# Mutating a nanobody against thioredoxin-dependent peroxiredoxin

The target is a thioredoxin-dependent peroxiredoxin from leotiomyceta.

Target sequence: MLPKRSPRSEAGVVLFTYPKASTPGCTTQVCLFRDSYEPLTATGLAIHGLSADSTKANTTFKEKKELPYPLLCDPQRTLIGAIGLKKAPSGTQRGVFVVNKEGKILAAEPGGPAATVEVVKKLVEELSKGEAEGAKE

Starting nanobody, numbered sequentially along its chain: EVQLQESGGGLVQAGGSLRLSCAASGRSFSTYLMGWFRQAPGKEREFVAEIFPGVDLAYYADSVKGRFTISRDNAKNTVYLQMNSLKPEDTAVYYCAATDLSSPYYAYWGQGTQVTVSS

The predicted pose of the binder on its target:
């Protein structure tokens, strides 16, 4: 089951990267994003997992862990490389990349499974604060 | 250096369809974020659609969602905008744009192609 195209959110796009589907660290990471999914998307951020796994491997991973968000398949690491998360000499660095609807990079950093989720949580808090202030105007 | 060239614009009746093309030369844009923008007379240039490199991920302005589809063909170094169910308010000059993902702004722009939707 291939990921659906996502509409651009008002707040932006989250791409979190993982080295290999269905491995322990990657399982921890995707489940943390799943378990926090509602608050993480409350401001409209669109969450996507990103790895160089095949479509089959990522589909199995998403289904087995009941993930409410797509897992993007980047076997050539084209997008992974473009966001600076390729790992030398080969592979994918675990990390998180966030860009808003205007194309501004809000985060681009490596990190462990929990750290990548915490980056997004902090951004959601900042966006919620800005949205509430804008609504008062 | 690098050049983006749009084509496929023209005059079309409301409800009709057009496909815009944007051919890139001077380098491969396979790792670039590619987008379409438009500018109607007297208005600011506005975002229409963008497509990420390497994966099936694209975004659209609310005003075109469900009617327009962005796609890319890396072998031809070309990005497309399929525009269906066109409305008079879609009348504008359409610009192709490109940037690498380390940049907060689109760095490369085409010359534009006119789309006119008559009622």
């Amino acid at each position: 089951m291939l990921p659906k195209r996502s509409p651009r959110s008002e707040a932006g796009v989250v791409l979190f990267t993982y080295p290999k589907a269905s491995t322990p660290g990657c399982t921890t990471q995707v489940c943390l994003f799943r378990d926090s999914y509602e608050p993480l998307t409350a401001t409209g951020l669109a969450i996507h997992g990103l790895s160089a796994d095949s479509t089959k491997a990522n589909t199995t991973f998403k289904e087995k862990k009941e993930l409410p968000y797509p897992l993007l398949c980047d076997p050539q690491r084209t997008l992974i490389g473009a966001i600076g998360l390729k790992k030398a000499p080969s592979g994918t660095q675990r990390g998180v990349f966030v860009v808003n609807k205007e194309g501004k990079i809000l985060a681009a950093e490596p990190g462990g499974p929990a750290a990548t989720v915490e980056v997004v949580k902090k951004l959601v808090e900042e966006l919620s604060k800005g949205e509430a202030e804008g609504a008062k105007e | 250096e690098v050049q983006l060239q749009e084509s496929g614009g023209g005059l079309v009746q409301a409800g009709g369809s057009l496909r815009l093309s944007c051919a890139a030369s001077g380098r491969s844009f396979s790792t670039y974020l590619m987008g379409w923008f438009r500018q109607a007379p007297g208005k600011e240039r506005e975002f229409v659609a963008e497509i990420f490199p390497g994966v099936d991920l694209a975004y659209y302005a609310d005003s075109v969602k469900g009617r327009f589809t962005i796609s890319r063909d890396n072998a031809k170094n070309t990005v497309y905008l399929q525009m269906n169910s066109l409305k008079p308010e879609d009348t504008a000059v359409y610009y192709c744009a490109a940037t690498d993902l380390s940049s907060p702004y689109y760095a490369y722009w085409g010359q534009g192609t006119q789309v006119t939707v008559s009622s």

The structures and binding effects described here, however plausible, are computed predictions rather than measurements.

## p.Pro53Trp and p.Pro104Tyr

Aromatics replace two binder prolines: Pro53 in CDR2 rests against target Leu79, and Pro104 in CDR3 grazes target Glu102 and Gly103. With these mutations, the binder likely ranks far below its parent, the starting design. No reliable complex emerges, possibly because the larger rings do not fit.

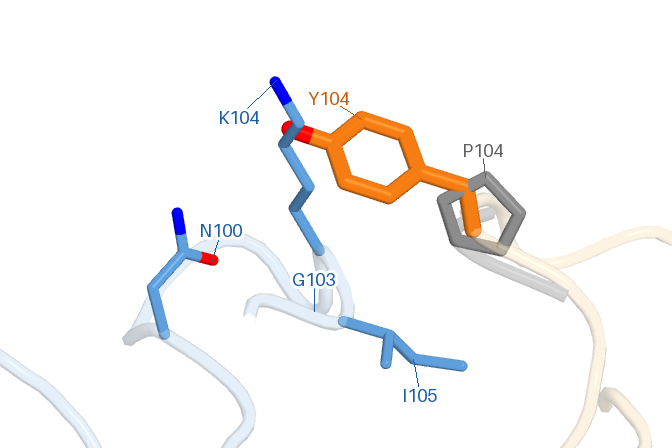
The p.Pro104Tyr site on the parent pose, with the old side chain gray, the new one orange, and target residues including Gly103 and Ile105 blue. Throughout, dashed lines are the polar contacts of just the one model drawn; some don't hold up in repeat predictions, and the text doesn't count them.

## p.Gly54Glu and p.Pro104Val

Binder Gly54 in CDR2 brushes target Cys73, Asp74 and Thr78, while Pro104 skims target Glu102 and Gly103. For this variant, predicted association is strongly disfavored relative to the parent. Its placement is uncertain, but a glutamate near target Asp74 could bring like charges together.

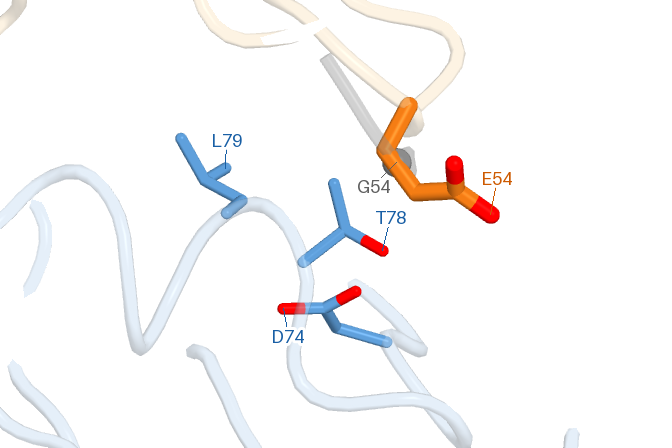
The p.Gly54Glu site with target Asp74, Thr78 and Leu79.

## p.Val55Ile, p.Leu57Pro and p.Tyr59Glu

Consider three CDR2 mutations: Val55 contacts target Leu72, Asp74 and Leu79; Leu57 meets target His48 and Leu72; Tyr59 lies against target Arg8 and Val13. Relative to the parent, modelled affinity is sharply lowered. New contacts cannot be assigned, though proline may distort the backbone and glutamate removes an aromatic surface.

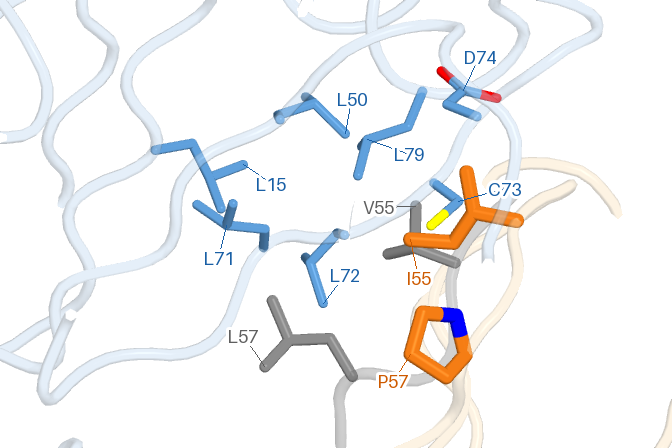
Mutations p.Val55Ile and p.Leu57Pro with target Leu72, Asp74 and Leu79.

## p.Asp56Asn and p.Leu57Arg

Binder Asp56 only grazes target Leu72, whereas Leu57 sits against target His48 and Leu72. These mutations may render the binder far less potent at binding than the parent. No dependable pose results; arginine's charge plausibly suits this partly nonpolar patch poorly.

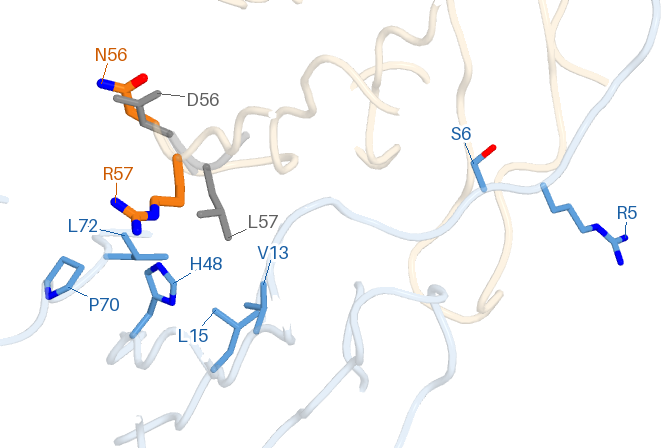
Mutations p.Leu57Arg and p.Asp56Asn with target His48 and Leu72.

## p.Phe52Asn and p.Leu101Phe

Phe52 in CDR2 lightly touches target Leu79, and Leu101 in CDR3 skims target Leu79, Ala82, Ile83, Phe97 and Ile105. When evaluated, the pair greatly hurts predicted binding relative to the parent. The geometry is unresolved, but asparagine sacrifices hydrophobic surface and phenylalanine may crowd the leucine's site.

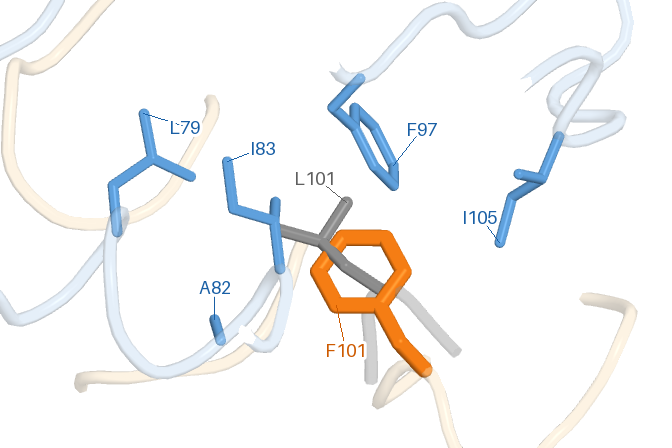
Mutation p.Leu101Phe on the parent pose, with target Ile83, Phe97 and Ile105.

## p.Pro53Phe, p.Asp56Ala and p.Leu57Ile

Binder Pro53 meets target Leu79, Asp56 brushes target Leu72, and Leu57 contacts target His48 and Leu72. With all three replaced, the binder likely ranks far below the parent. No convincing pose forms, hinting that CDR2 needs a particular shape as well as hydrophobicity.

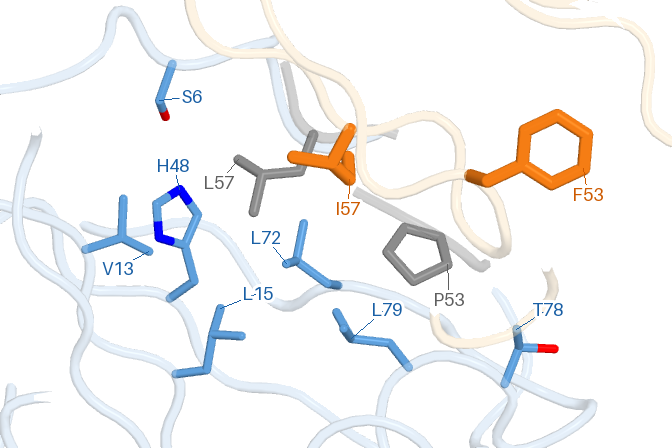
Mutations p.Leu57Ile and p.Pro53Phe on the parent pose, with target His48, Leu72 and Leu79.

## p.Phe52Tyr, p.Ala58Ser and p.Ser102Ala

Binder Phe52 grazes target Leu79, Ala58 has no steady partner, and Ser102 brushes target Ile105. For this variant, predicted association is favored over the parent, so it becomes the new parent.

Tyr52 presses against target Leu79 and hydrogen-bonds to target Arg8, while binder Thr99 gains contact with target Arg5. Contacts at Ser58 and Ala102 are unchanged. Adding a hydroxyl while keeping the ring is a plausible explanation, although that mutation is not tested alone.

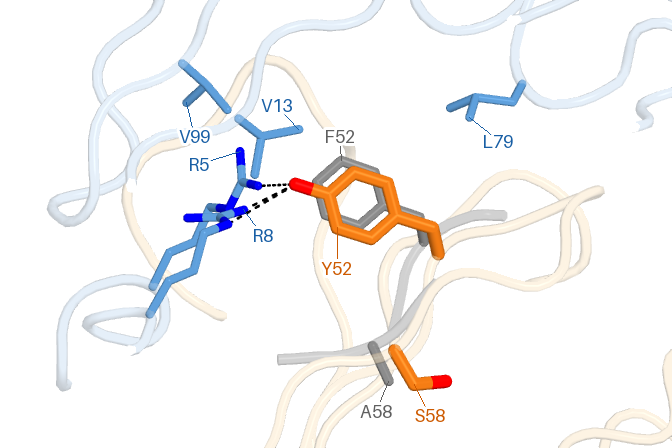
Mutations p.Phe52Tyr and p.Ala58Ser with target Arg8, Val13 and Leu79.

## p.Glu50Leu, p.Pro104Ser and p.Ala107Trp

Binder Glu50 hydrogen-bonds to target Ser6 and forms a salt bridge with target Arg8. Pro104 shares a backbone hydrogen bond with target Arg5, and Ala107 grazes target Leu2. Relative to the parent, the variant's computed affinity is greatly lowered. Its pose is uncertain, but leucine cannot supply glutamate's polar bonds, which may contribute.

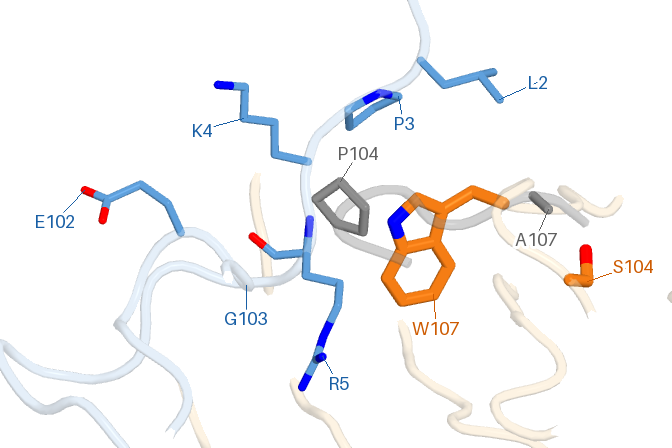
Mutations p.Pro104Ser and p.Ala107Trp on the parent pose, with target Leu2 and Arg5.

## p.Ser103Gly and p.Tyr105Lys

In CDR3, Ser103 brushes target Arg5 and Gly103, and Tyr105 leans on target Leu2 and Lys4. These mutations may make the binder more potent at binding than the parent, and both are carried forward.

The pose shifts: Lys105 lies against target Gly103 and Lys104, while binder Gly103 has no steady contact. Tyr59 gains a hydrogen bond to target His48, and Leu101 settles against target Phe97. Tyr52 loses its bond to target Arg8, and the Thr99 packing and Pro104 bond with target Arg5 disappear. Glycine's flexibility and the loss of the tyrosine ring may let the binder trade the target's N-terminal segment for a better fit on its strands.

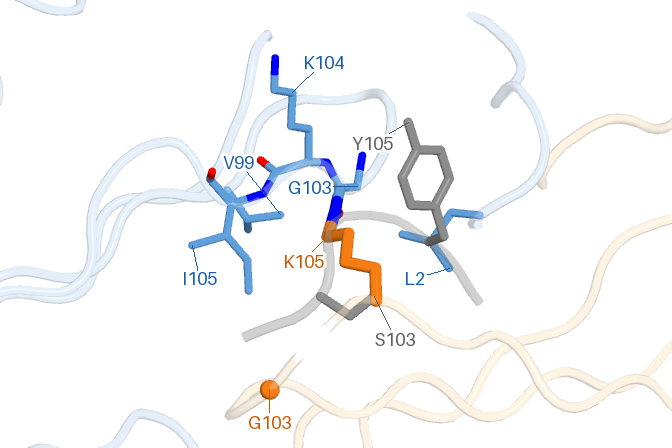
Mutations p.Tyr105Lys and p.Ser103Gly, the old binder overlaid on the new pose, with target Leu2, Gly103 and Lys104.

## p.Val55Arg and p.Leu101Asp

Binder Val55 contacts target Leu72, Asp74 and Leu79, and Leu101 nestles against target Ala82, Ile83 and Phe97. On evaluation, the pair severely hurts modelled binding compared with the parent. No reliable complex appears, probably because burying charges against largely hydrophobic surfaces is costly.

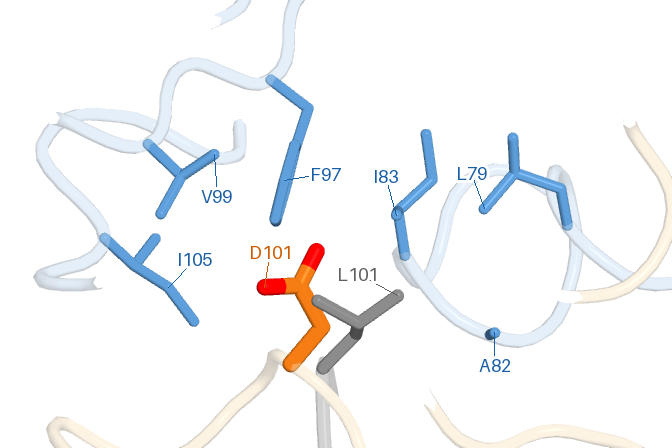
Mutation p.Leu101Asp on the parent pose, with target Ala82, Ile83 and Phe97.

## p.Val55Ile, p.Leu57Ile and p.Tyr59Asn

Binder Val55 touches target Leu72, Asp74 and Leu79, and Leu57 meets target His48. Tyr59 covers target Val13, Ala46 and His48, hydrogen-bonding to the histidine. With these mutations, the binder likely ranks far below the parent. Its placement is unresolved; asparagine may be too short to replace tyrosine, and either isoleucine could fit poorly.

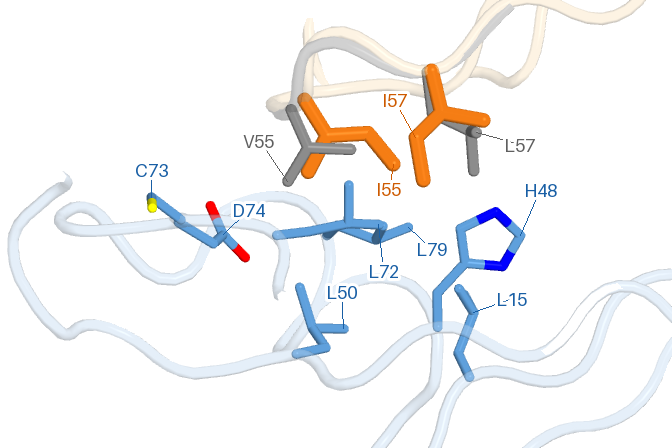
Mutations p.Val55Ile and p.Leu57Ile on the parent pose, with target His48, Leu72 and Leu79.

## p.Val55Phe and p.Tyr106Phe

Binder Val55 sits among target Leu72, Asp74 and Leu79, while Tyr106 in CDR3 lacks a steady contact. For this variant, predicted association is heavily disfavored relative to the parent. No trustworthy pose is available, though crowding at position 55 is a reasonable suspicion.

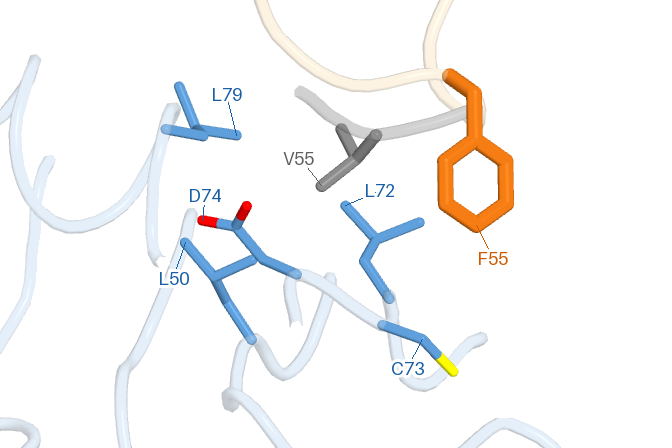
Mutation p.Val55Phe on the parent pose, with target Leu72, Asp74 and Leu79.

## p.Gly103Ser, p.Lys105Tyr and p.Ala107Leu

Consider two CDR3 reversions plus a leucine. Binder Gly103 and Ala107 have no steady partners, and Lys105 contacts target Gly103 and Lys104. Relative to the parent, expected affinity is lowered.

The pose shifts, returning Tyr105 to target Leu2 and Lys4. Ser103 brushes target Arg5 and Gly103, Leu107 grazes target Leu2, and Tyr106 meets target Arg5. Leu101 loses its packing against target Phe97, suggesting that N-terminal contacts compensate poorly for this hydrophobic one.

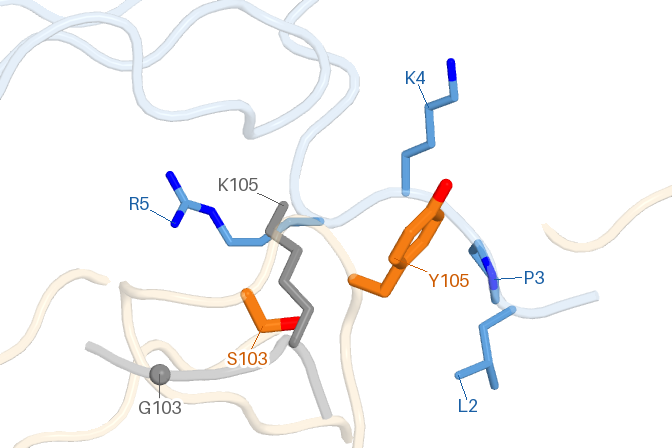
Mutations p.Lys105Tyr and p.Gly103Ser, the old binder overlaid on the new pose, with target Leu2, Lys4 and Arg5.

## p.Gly54Phe and p.Val55Pro

Binder Gly54 skims target Cys73, Asp74 and Thr78, and Val55 rests on target Leu72, Asp74 and Leu79. These mutations may leave the binder much less potent at binding than the parent. No clear pose emerges; added bulk beside a rigid proline could deform CDR2.

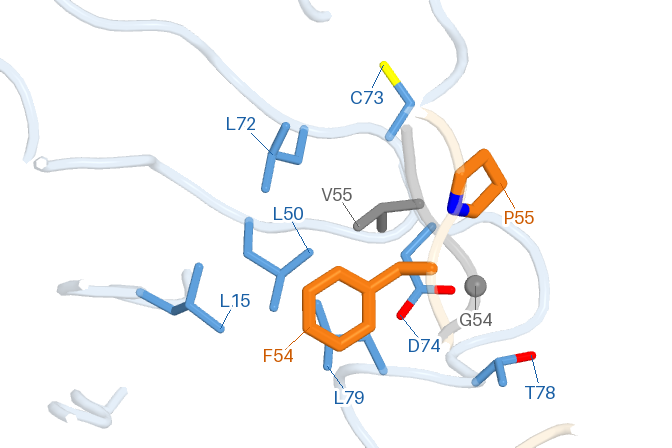
Mutations p.Gly54Phe and p.Val55Pro on the parent pose, with target Asp74, Thr78 and Leu79.

## p.Thr99Asn and p.Ala107Phe

Neither Thr99 nor Ala107 in CDR3 steadily contacts the target. Evaluated against the parent, the pair helps predicted binding and is carried forward.

In a shifted pose, Asn99 hydrogen-bonds to the backbone of target Gly103, and framework Asp62 gains a salt bridge with target Arg5. Asparagine's amide may reach where threonine cannot. Phe107 makes no steady contact, but an indirect contribution remains possible.

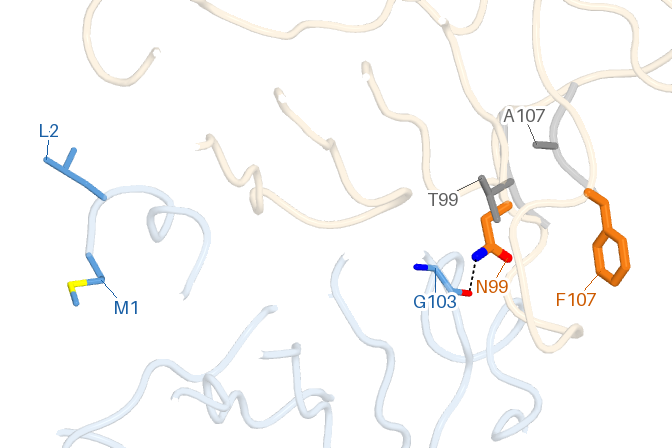
Mutations p.Thr99Asn and p.Ala107Phe with target Met1, Leu2 and Gly103.

## p.Asn99Thr and p.Gly103Ser

Binder Asn99 bonds to the backbone of target Gly103, while the binder's own Gly103 grazes target Ile105. With both reverted, the binder likely ranks far below the parent.

Neither new residue holds a contact. The pose moves, and packing is lost between binder Phe47, Tyr52 and Tyr59 and target Lys101, Val99 and His48, respectively. The amide, the glycine or both may help seat the wider interface.

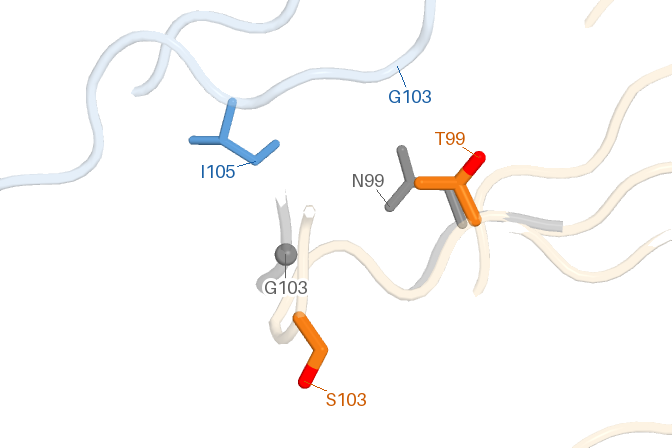
Mutations p.Asn99Thr and p.Gly103Ser with target Gly103 and Ile105.

## p.Leu57Ser and p.Gly103Lys

Binder Leu57 leans on target His48, and binder Gly103 brushes target Ile105. For this variant, modelled association is strongly disfavored relative to the parent. Its geometry is uncertain; serine offers less packing surface, and lysine may restrict or crowd CDR3.

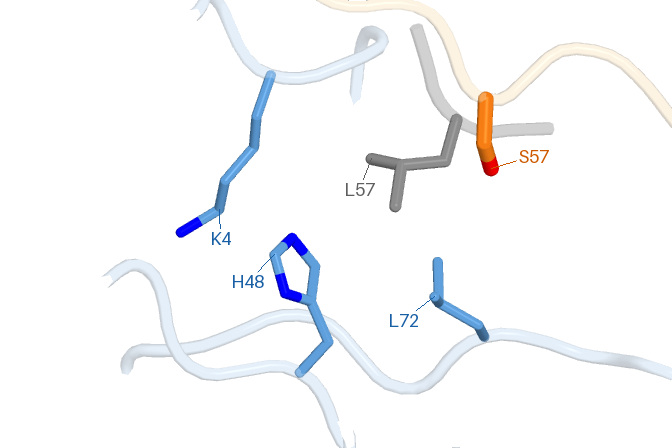
Mutation p.Leu57Ser on the parent pose, with target Lys4, His48 and Leu72.

## p.Asp56Glu, p.Ser58Phe and p.Tyr59Ile

Consider CDR2, where Asp56 grazes target Leu72, Ser58 has no steady partner, and Tyr59 covers target Val13, Ala46 and His48. Relative to the parent, the variant's predicted affinity is lowered.

Glu56 and Phe58 add no contacts, and Ile59 retains only target Val13. Losing the hydrogen bond to target His48, along with binder Asp62's salt bridge to target Arg5, may explain the decline.

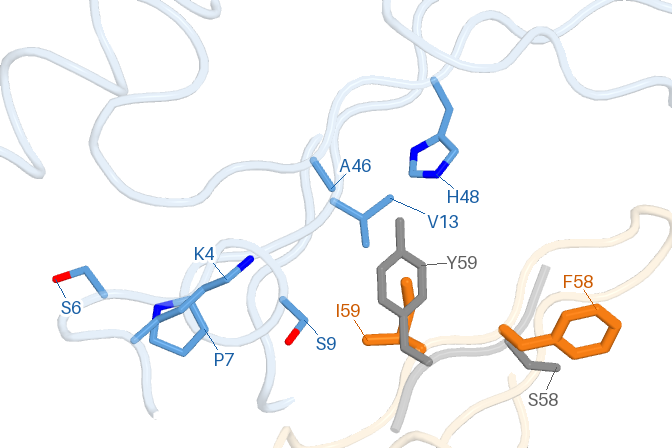
Mutations p.Tyr59Ile and p.Ser58Phe with target Val13, Ala46 and His48.

## The resulting design and the target's preferences

The best design carries p.Phe52Tyr, p.Ala58Ser, p.Thr99Asn, p.Ser102Ala, p.Ser103Gly, p.Tyr105Lys and p.Ala107Phe. It is predicted to bind far better than the start, with a confidently modelled interface.

Final sequence: EVQLQESGGGLVQAGGSLRLSCAASGRSFSTYLMGWFRQAPGKEREFVAEIYPGVDLSYYADSVKGRFTISRDNAKNTVYLQMNSLKPEDTAVYYCAANDLAGPKYFYWGQGTQVTVSS

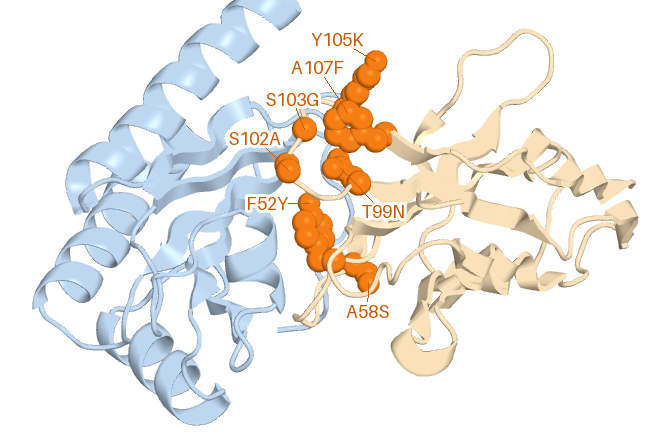
The whole final complex, with the target pale blue, the binder pale orange and the changed side chains as orange spheres.

The predictions favor a closely fitted, largely hydrophobic CDR2. Tyr52 covers target Val13, Leu79 and Val99; compact Pro53 and Val55 meet target Leu79; and Leu57 rests on target His48. Position 59 suits tyrosine, which both packs against and hydrogen-bonds to that histidine.

In CDR3, they favor an amide at 99 for the backbone of target Gly103, leucine at 101 for target Ala82, Ile83 and Phe97, and glycine at 103 paired with lysine at 105. Binder Tyr106 and framework Phe47 contact the target's Lys101 to Gly103 loop, while Asp62 supplies a negative charge for target Arg5.

Because the mutations come in groups, individual preferences remain inferences. The predictions argue against added bulk at binder positions 53 to 55, replacing Leu57 or Tyr59, and placing charges at the hydrophobic contacts of positions 55, 57 and 101.